# Designing a minibinder against a Spirochaetota HPt domain

The target is an HPt domain-containing protein from Spirochaetota.

Target sequence: MEELNIFDYDKLLENYYNEEKIINEVLMIFTNTVRSQLEELKVIMASEPIDIGKIRFIAHSIKGSAHNLTCMKLGDIAFDVQKACDEENTELIKQLLTVILPVFKETYEKIQRYLSI

Starting binder sequence: MSREKMERLAERAEEMVEEYGDEESEKFFKIFDPLENLYDDLSQSATSEKEREEDEELVELLEDFRDEQIRRRRERRERER

Every structure and binding outcome here comes from prediction, and none has been measured.

## Binder helices 2 and 3 and the loop between them

L35, in binder helix 2, rests against target Y16. If only mutations that improve predicted binding are worth keeping, does L to Q at position 35 qualify?

Result: It doesn't; predicted binding falls far below that of the starting design, which remains the running best. No reliable pose emerges, perhaps because a polar amide is a poor substitute for leucine against an aromatic ring.

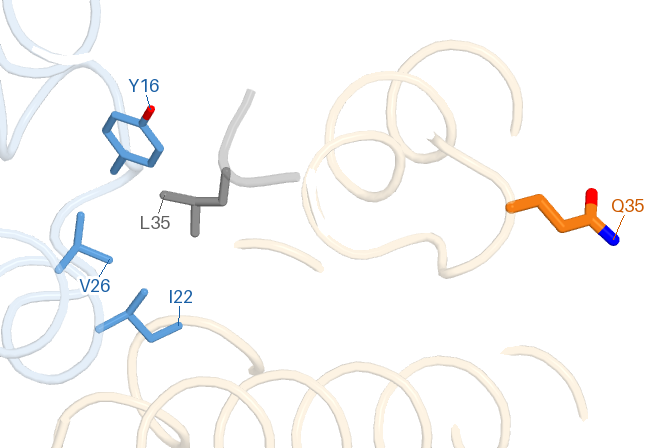
L to Q at position 35, overlaid on the earlier pose, with the old side chain gray, the new one orange, and target Y16, I22 and V26 blue. Here and below, any dashes link polar atoms that lie close in one sampled model; the text counts only contacts that most of the models share.

In helix 3, binder L62 touches target I22. Is L to M at position 62 harmful or helpful?

Result: Very helpful, the prediction suggests, and this variant becomes the running best. M62 has no steady target contact, but binder D41 now meets target G64 and S65, while binder E57 no longer sits near the like charge of target E25. The benefit may come indirectly, from how the helices settle.

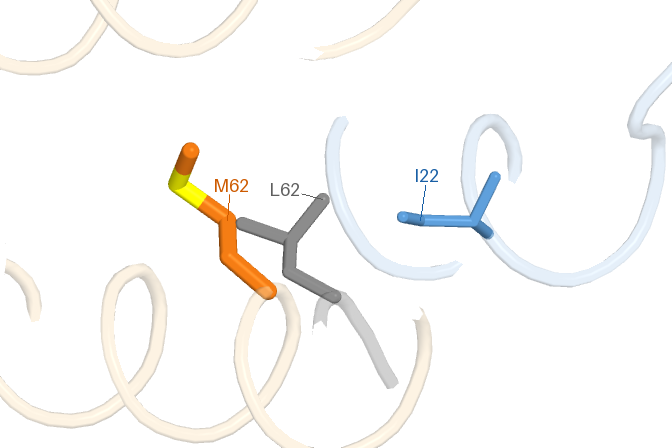
L to M at position 62, beside target I22.

Binder T47, in the loop, hydrogen-bonds to target E40. Does T to F at position 47 strengthen or weaken the complex?

Result: It greatly weakens the modelled complex and is dropped. Phenylalanine lacks threonine's hydrogen-bonding hydroxyl and is much bulkier, but without a dependable pose the cause is uncertain.

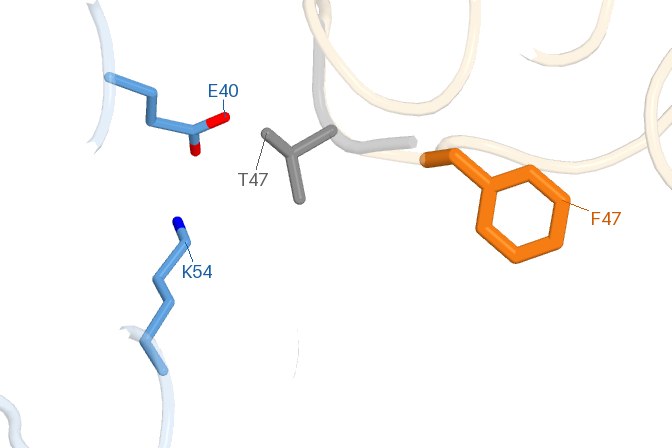
T to F at position 47, overlaid on the earlier pose, with target E40 and K54.

Binder E54, in helix 3, lies against target N32 and T33 and hydrogen-bonds to the latter's side chain and backbone. Does E to L at position 54 qualify as an improvement?

Result: It qualifies; predicted binding rises sharply, and the mutation joins M62 in the running best. L54 holds no steady contact, so its own packing on the target does not explain the gain. Elsewhere, binder K27 gains a hydrogen bond to the backbone of target Y17, and binder I31 reaches target I22, which may contribute.

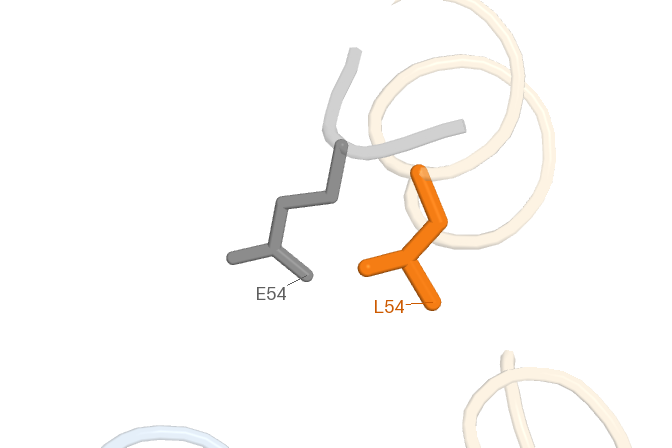
E to L at position 54, with the earlier binder overlaid on the new pose.

In helix 2, binder D41 sits against target G64 and S65, with its backbone hydrogen-bonded to target S61. Binder Q44 touches and hydrogen-bonds to target H60. Is D to S at position 41, together with Q to A at position 44, harmful or helpful?

Result: Helpful, by prediction, and both mutations enter the running best. S41 keeps the aspartate's contacts, A44 rests on target S61 in place of H60, and binder N37 gains a hydrogen bond to target N68. Smaller side chains may let the helices fit more closely, though neither mutation can be credited alone.

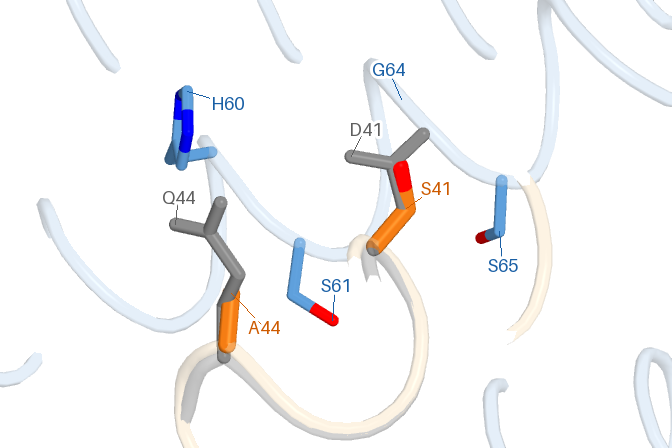
D to S at position 41 and Q to A at position 44, with target H60, S61, G64 and S65.

## Around target Y16, Y17 and E19

Binder I31, in helix 2, nestles among target Y16, Y17 and I22. Does I to V at position 31 strengthen or weaken the complex?

Result: It weakens the predicted complex, so I31 stays. Of those partners, valine keeps only Y17. Being a carbon smaller, it probably cannot span this hydrophobic patch as well.

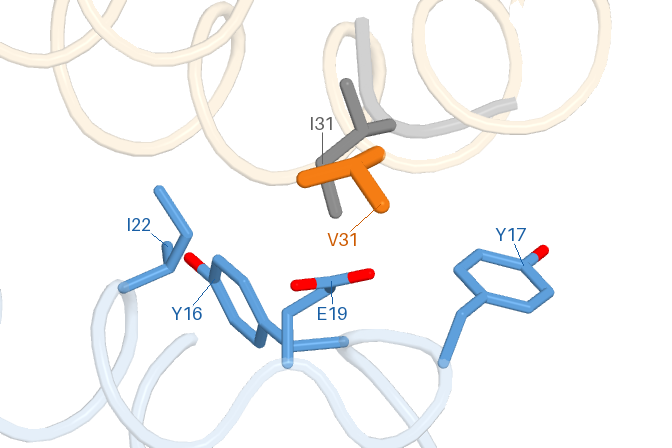
I to V at position 31, with target Y16, Y17, E19 and I22.

From helix 3, binder F65 leans on target E19 and I22. With room only for improvements, does F to W at position 65 earn a place?

Result: It doesn't; computed binding drops steeply. W65 keeps both partners and even adds a hydrogen bond to target E19, so its contacts do not explain the loss. The larger ring may be hard to accommodate.

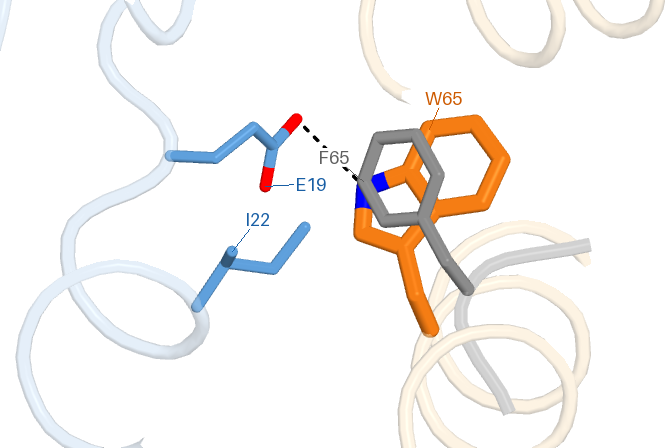
F to W at position 65, with target E19 and I22.

In the running best, binder I31 touches target Y16, Y17 and I22, while binder T47 now has no steady partner. Is I to V at position 31, combined with T to F at position 47, harmful or helpful?

Result: Very harmful, according to the prediction, and neither is kept. The pose shifts, V31 loses target I22, and F47 settles against target K54. Since valine alone costs less, phenylalanine probably adds to the damage. Here there is no steady bond to target E40 to lose, which suggests that the ring itself suits the loop poorly.

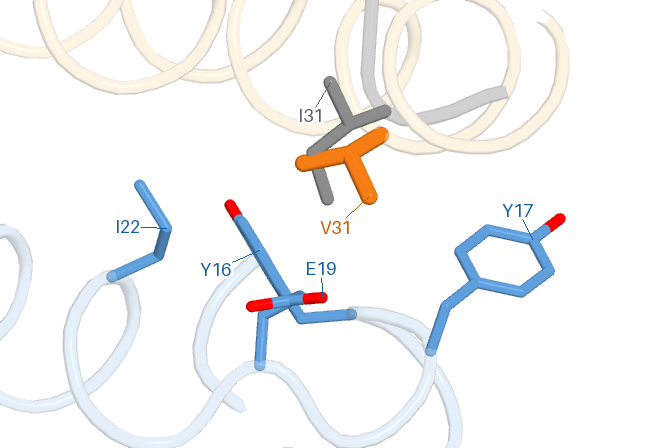
I to V at position 31 in the double variant, with target Y16, Y17, E19 and I22.

Binder P34, in helix 2, lies against target Y16 and Y17, and its backbone hydrogen-bonds to target Y16 and N68. Does P to N at position 34 strengthen or weaken the complex?

Result: It weakens it severely in the model, so proline stays. N34 hydrogen-bonds to the backbone of target N15 but loses the bond to Y16 and the contact with Y17. Binder K27 and N37 also lose hydrogen bonds. Proline's compact ring probably fits the tyrosines better than a polar amide does.

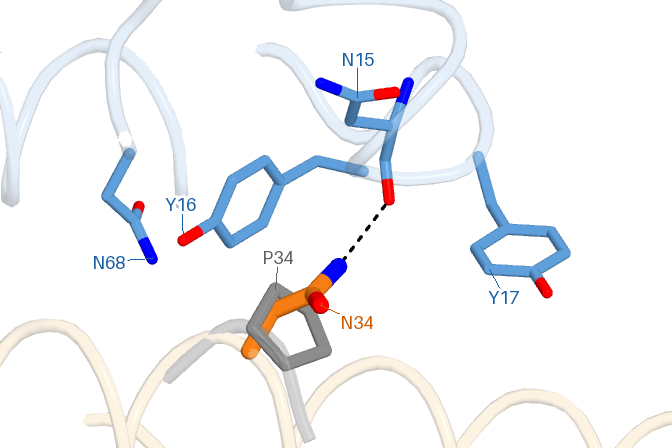
P to N at position 34, with target N15, Y16, Y17 and N68.

Binder K27, in helix 2, touches target Y17 and E19, forming a hydrogen bond to the tyrosine's backbone and a salt bridge with the glutamate. Does K to A at position 27 qualify as a gain?

Result: It doesn't; expected binding goes down, and lysine is retained. A27 only grazes target E19. Alanine has neither the reach nor the positive charge for those interactions, which likely accounts for the decline.

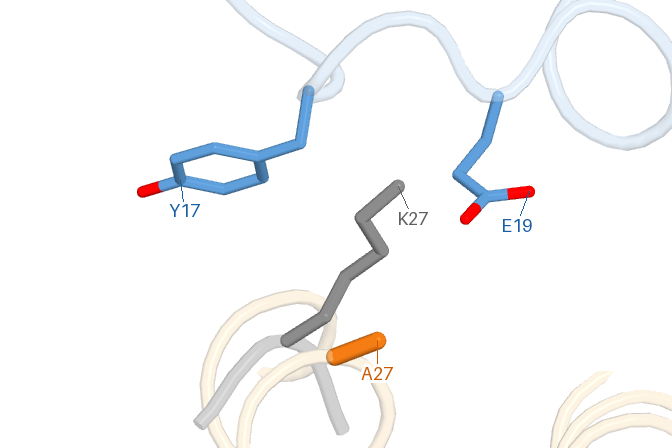
K to A at position 27, with target Y17 and E19.

## Along the target helix bearing S61

Binder S41 sits against target G64 and S65, with a backbone hydrogen bond to target S61. Is S to L at position 41 harmful or helpful?

Result: Strongly harmful, the prediction indicates, and the running best is unchanged. The variant finds no trustworthy pose. Glycine lets a neighbouring helix come very close, so there is probably too little room for leucine opposite target G64.

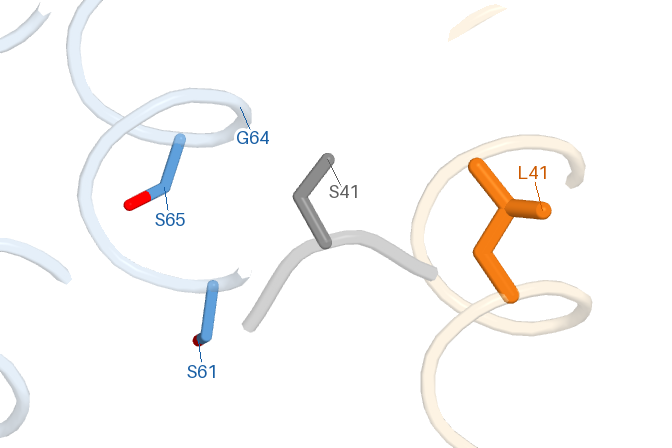
S to L at position 41, overlaid on the earlier pose, with target S61, G64 and S65.

In the binder's loop, S45 hydrogen-bonds to target Q37 and touches target F57 and I58. Does S to A at position 45 strengthen or weaken the complex?

Result: It does neither; predicted binding is about the same, and serine stays. A45 gives up the hydrogen bond but still touches F57 and I58, suggesting that the hydroxyl adds little.

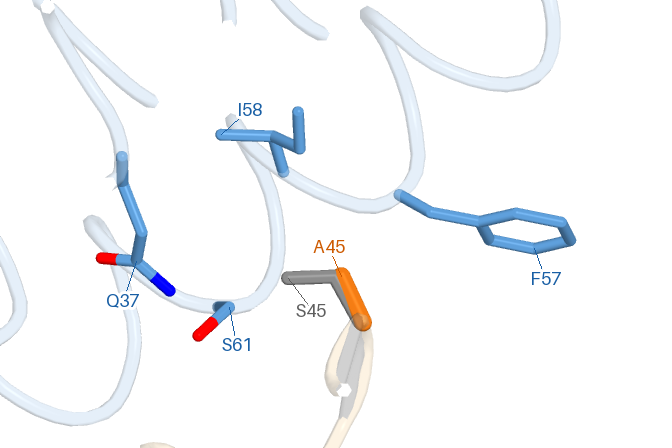
S to A at position 45, with target Q37, F57, I58 and S61.

## The target's tyrosine pair and the edge near I29

Binder K30, in helix 2, lies along target Y17. If better binding is the requirement, does K to Y at position 30 qualify?

Result: It doesn't; modelled binding is essentially flat, so lysine remains. Y30 touches the same tyrosine, and its ring seems to offer no more than lysine's hydrocarbon stem.

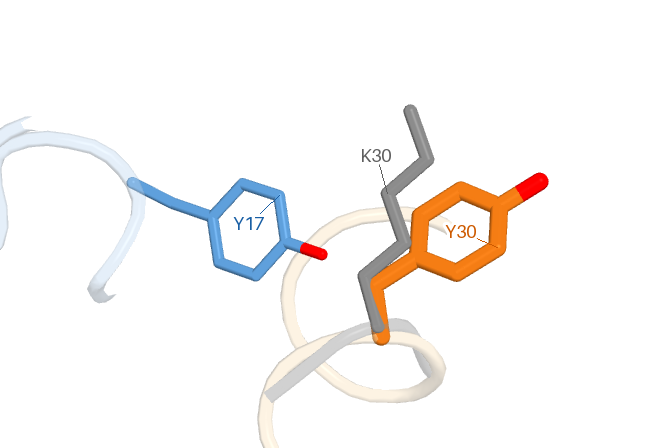
K to Y at position 30, beside target Y17.

Binder L35 still rests against target Y16. Is L to W at position 35 harmful or helpful?

Result: Very harmful, as computed, and it is discarded. W35 only brushes target Y16, and binder L42 loses target F30. Taken with the glutamine variant, this suggests that the site needs moderate size as well as hydrophobicity.

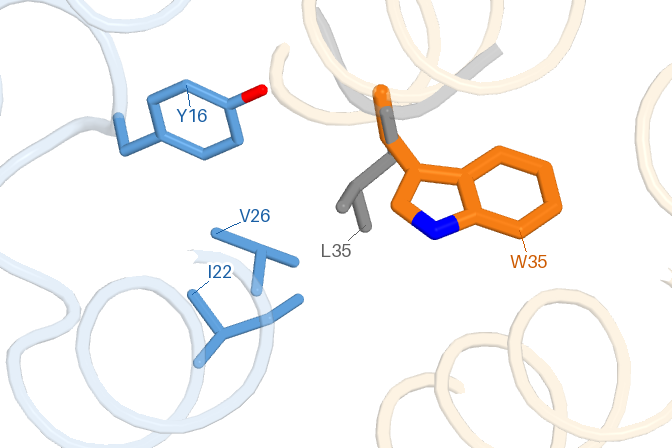
L to W at position 35, with target Y16, I22 and V26.

Binder P34 contacts target Y16 and Y17 and makes backbone hydrogen bonds to target Y16 and N68. Does P to H at position 34 strengthen or weaken the complex?

Result: It greatly weakens the predicted complex and is not carried forward. H34 touches target N15 and Y16 but, like asparagine, loses the Y17 contact and the Y16 hydrogen bond. Binder K27 and N37 again lose hydrogen bonds, so proline may also help position its neighbours.

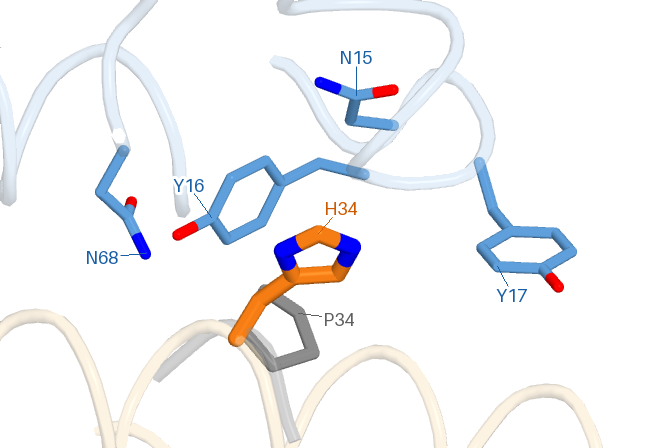
P to H at position 34, with target N15, Y16, Y17 and N68.

Binder L54 makes only glancing contact with target I29 in the running best. Does L to A at position 54 qualify as an improvement?

Result: It doesn't; predicted binding falls, and leucine stays. A54 skims target I29 and T33, while binder I31 loses target I22 and binder L42 loses target F30 and a backbone hydrogen bond to target S61. Alanine is also uncharged, so leucine seems to do more than remove the original glutamate's charge, perhaps by helping to seat the helices.

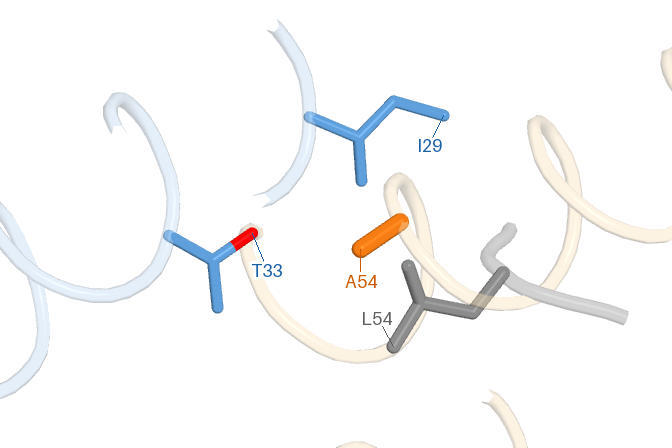
L to A at position 54, with target I29 and T33.

Binder K30 has target Y17 as its partner. Is K to F at position 30 harmful or helpful?

Result: Neither, apparently; computed binding hardly moves, and lysine is kept. F30 touches target Y17 just as tyrosine does, again suggesting that a ring brings no advantage here.

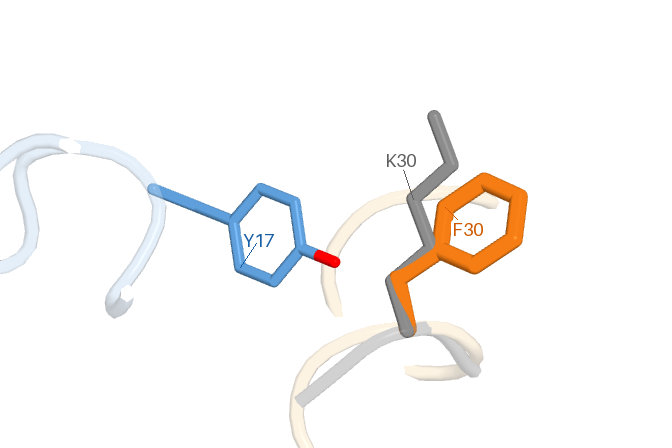
K to F at position 30, beside target Y17.

## The interface as a whole

The best design overall carries D to S at position 41, Q to A at position 44, E to L at position 54 and L to M at position 62. It is predicted to bind far better than the starting design, with a confidently modelled interface.

Final binder sequence: MSREKMERLAERAEEMVEEYGDEESEKFFKIFDPLENLYDSLSASATSEKERELDEELVELMEDFRDEQIRRRRERRERER

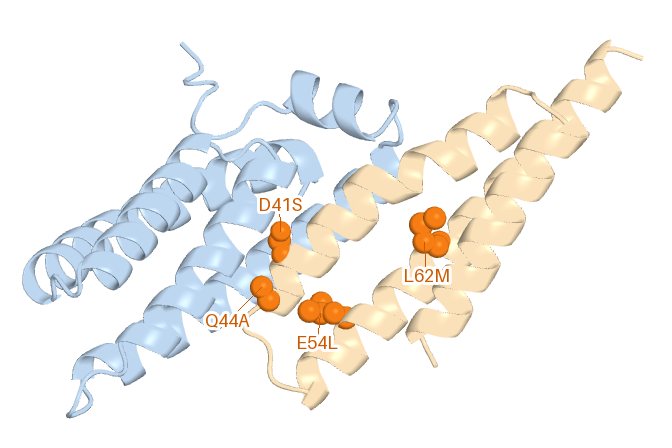
The final complex, with the target pale blue, the binder pale orange, and side chains that differ from the start as orange spheres.

The predictions favor a binder whose helix 2 carries most of the interface. Around target Y16, Y17 and I22, they prefer closely fitted nonpolar side chains: isoleucine at binder position 31, proline at 34 and leucine at 35. Position 27 is best served by a long, positive side chain that reaches target E19 and the Y17 backbone. From helix 3, binder F65 covers target E19 and I22.

Further along helix 2, the predictions favor small residues at positions 41 and 44, opposite target S61, G64 and S65. Binder L38 and L42 cover a surface including target V26, F30 and L69, while binder N37 hydrogen-bonds to target N68 and binder R72, in helix 3, forms a salt bridge with target E19, though no variant tests these positions. Leucine at 54 and methionine at 62 are favored despite little direct contact. Position 30 accepts lysine or either aromatic tried, and position 45 accepts serine or alanine.

The predictions argue against shortening binder residues 27, 31 or 54, putting polar side chains at 34 or 35, and adding bulk at 35, 41, 47 or 65. They also show that a new hydrogen bond to this target is not enough by itself to improve a design.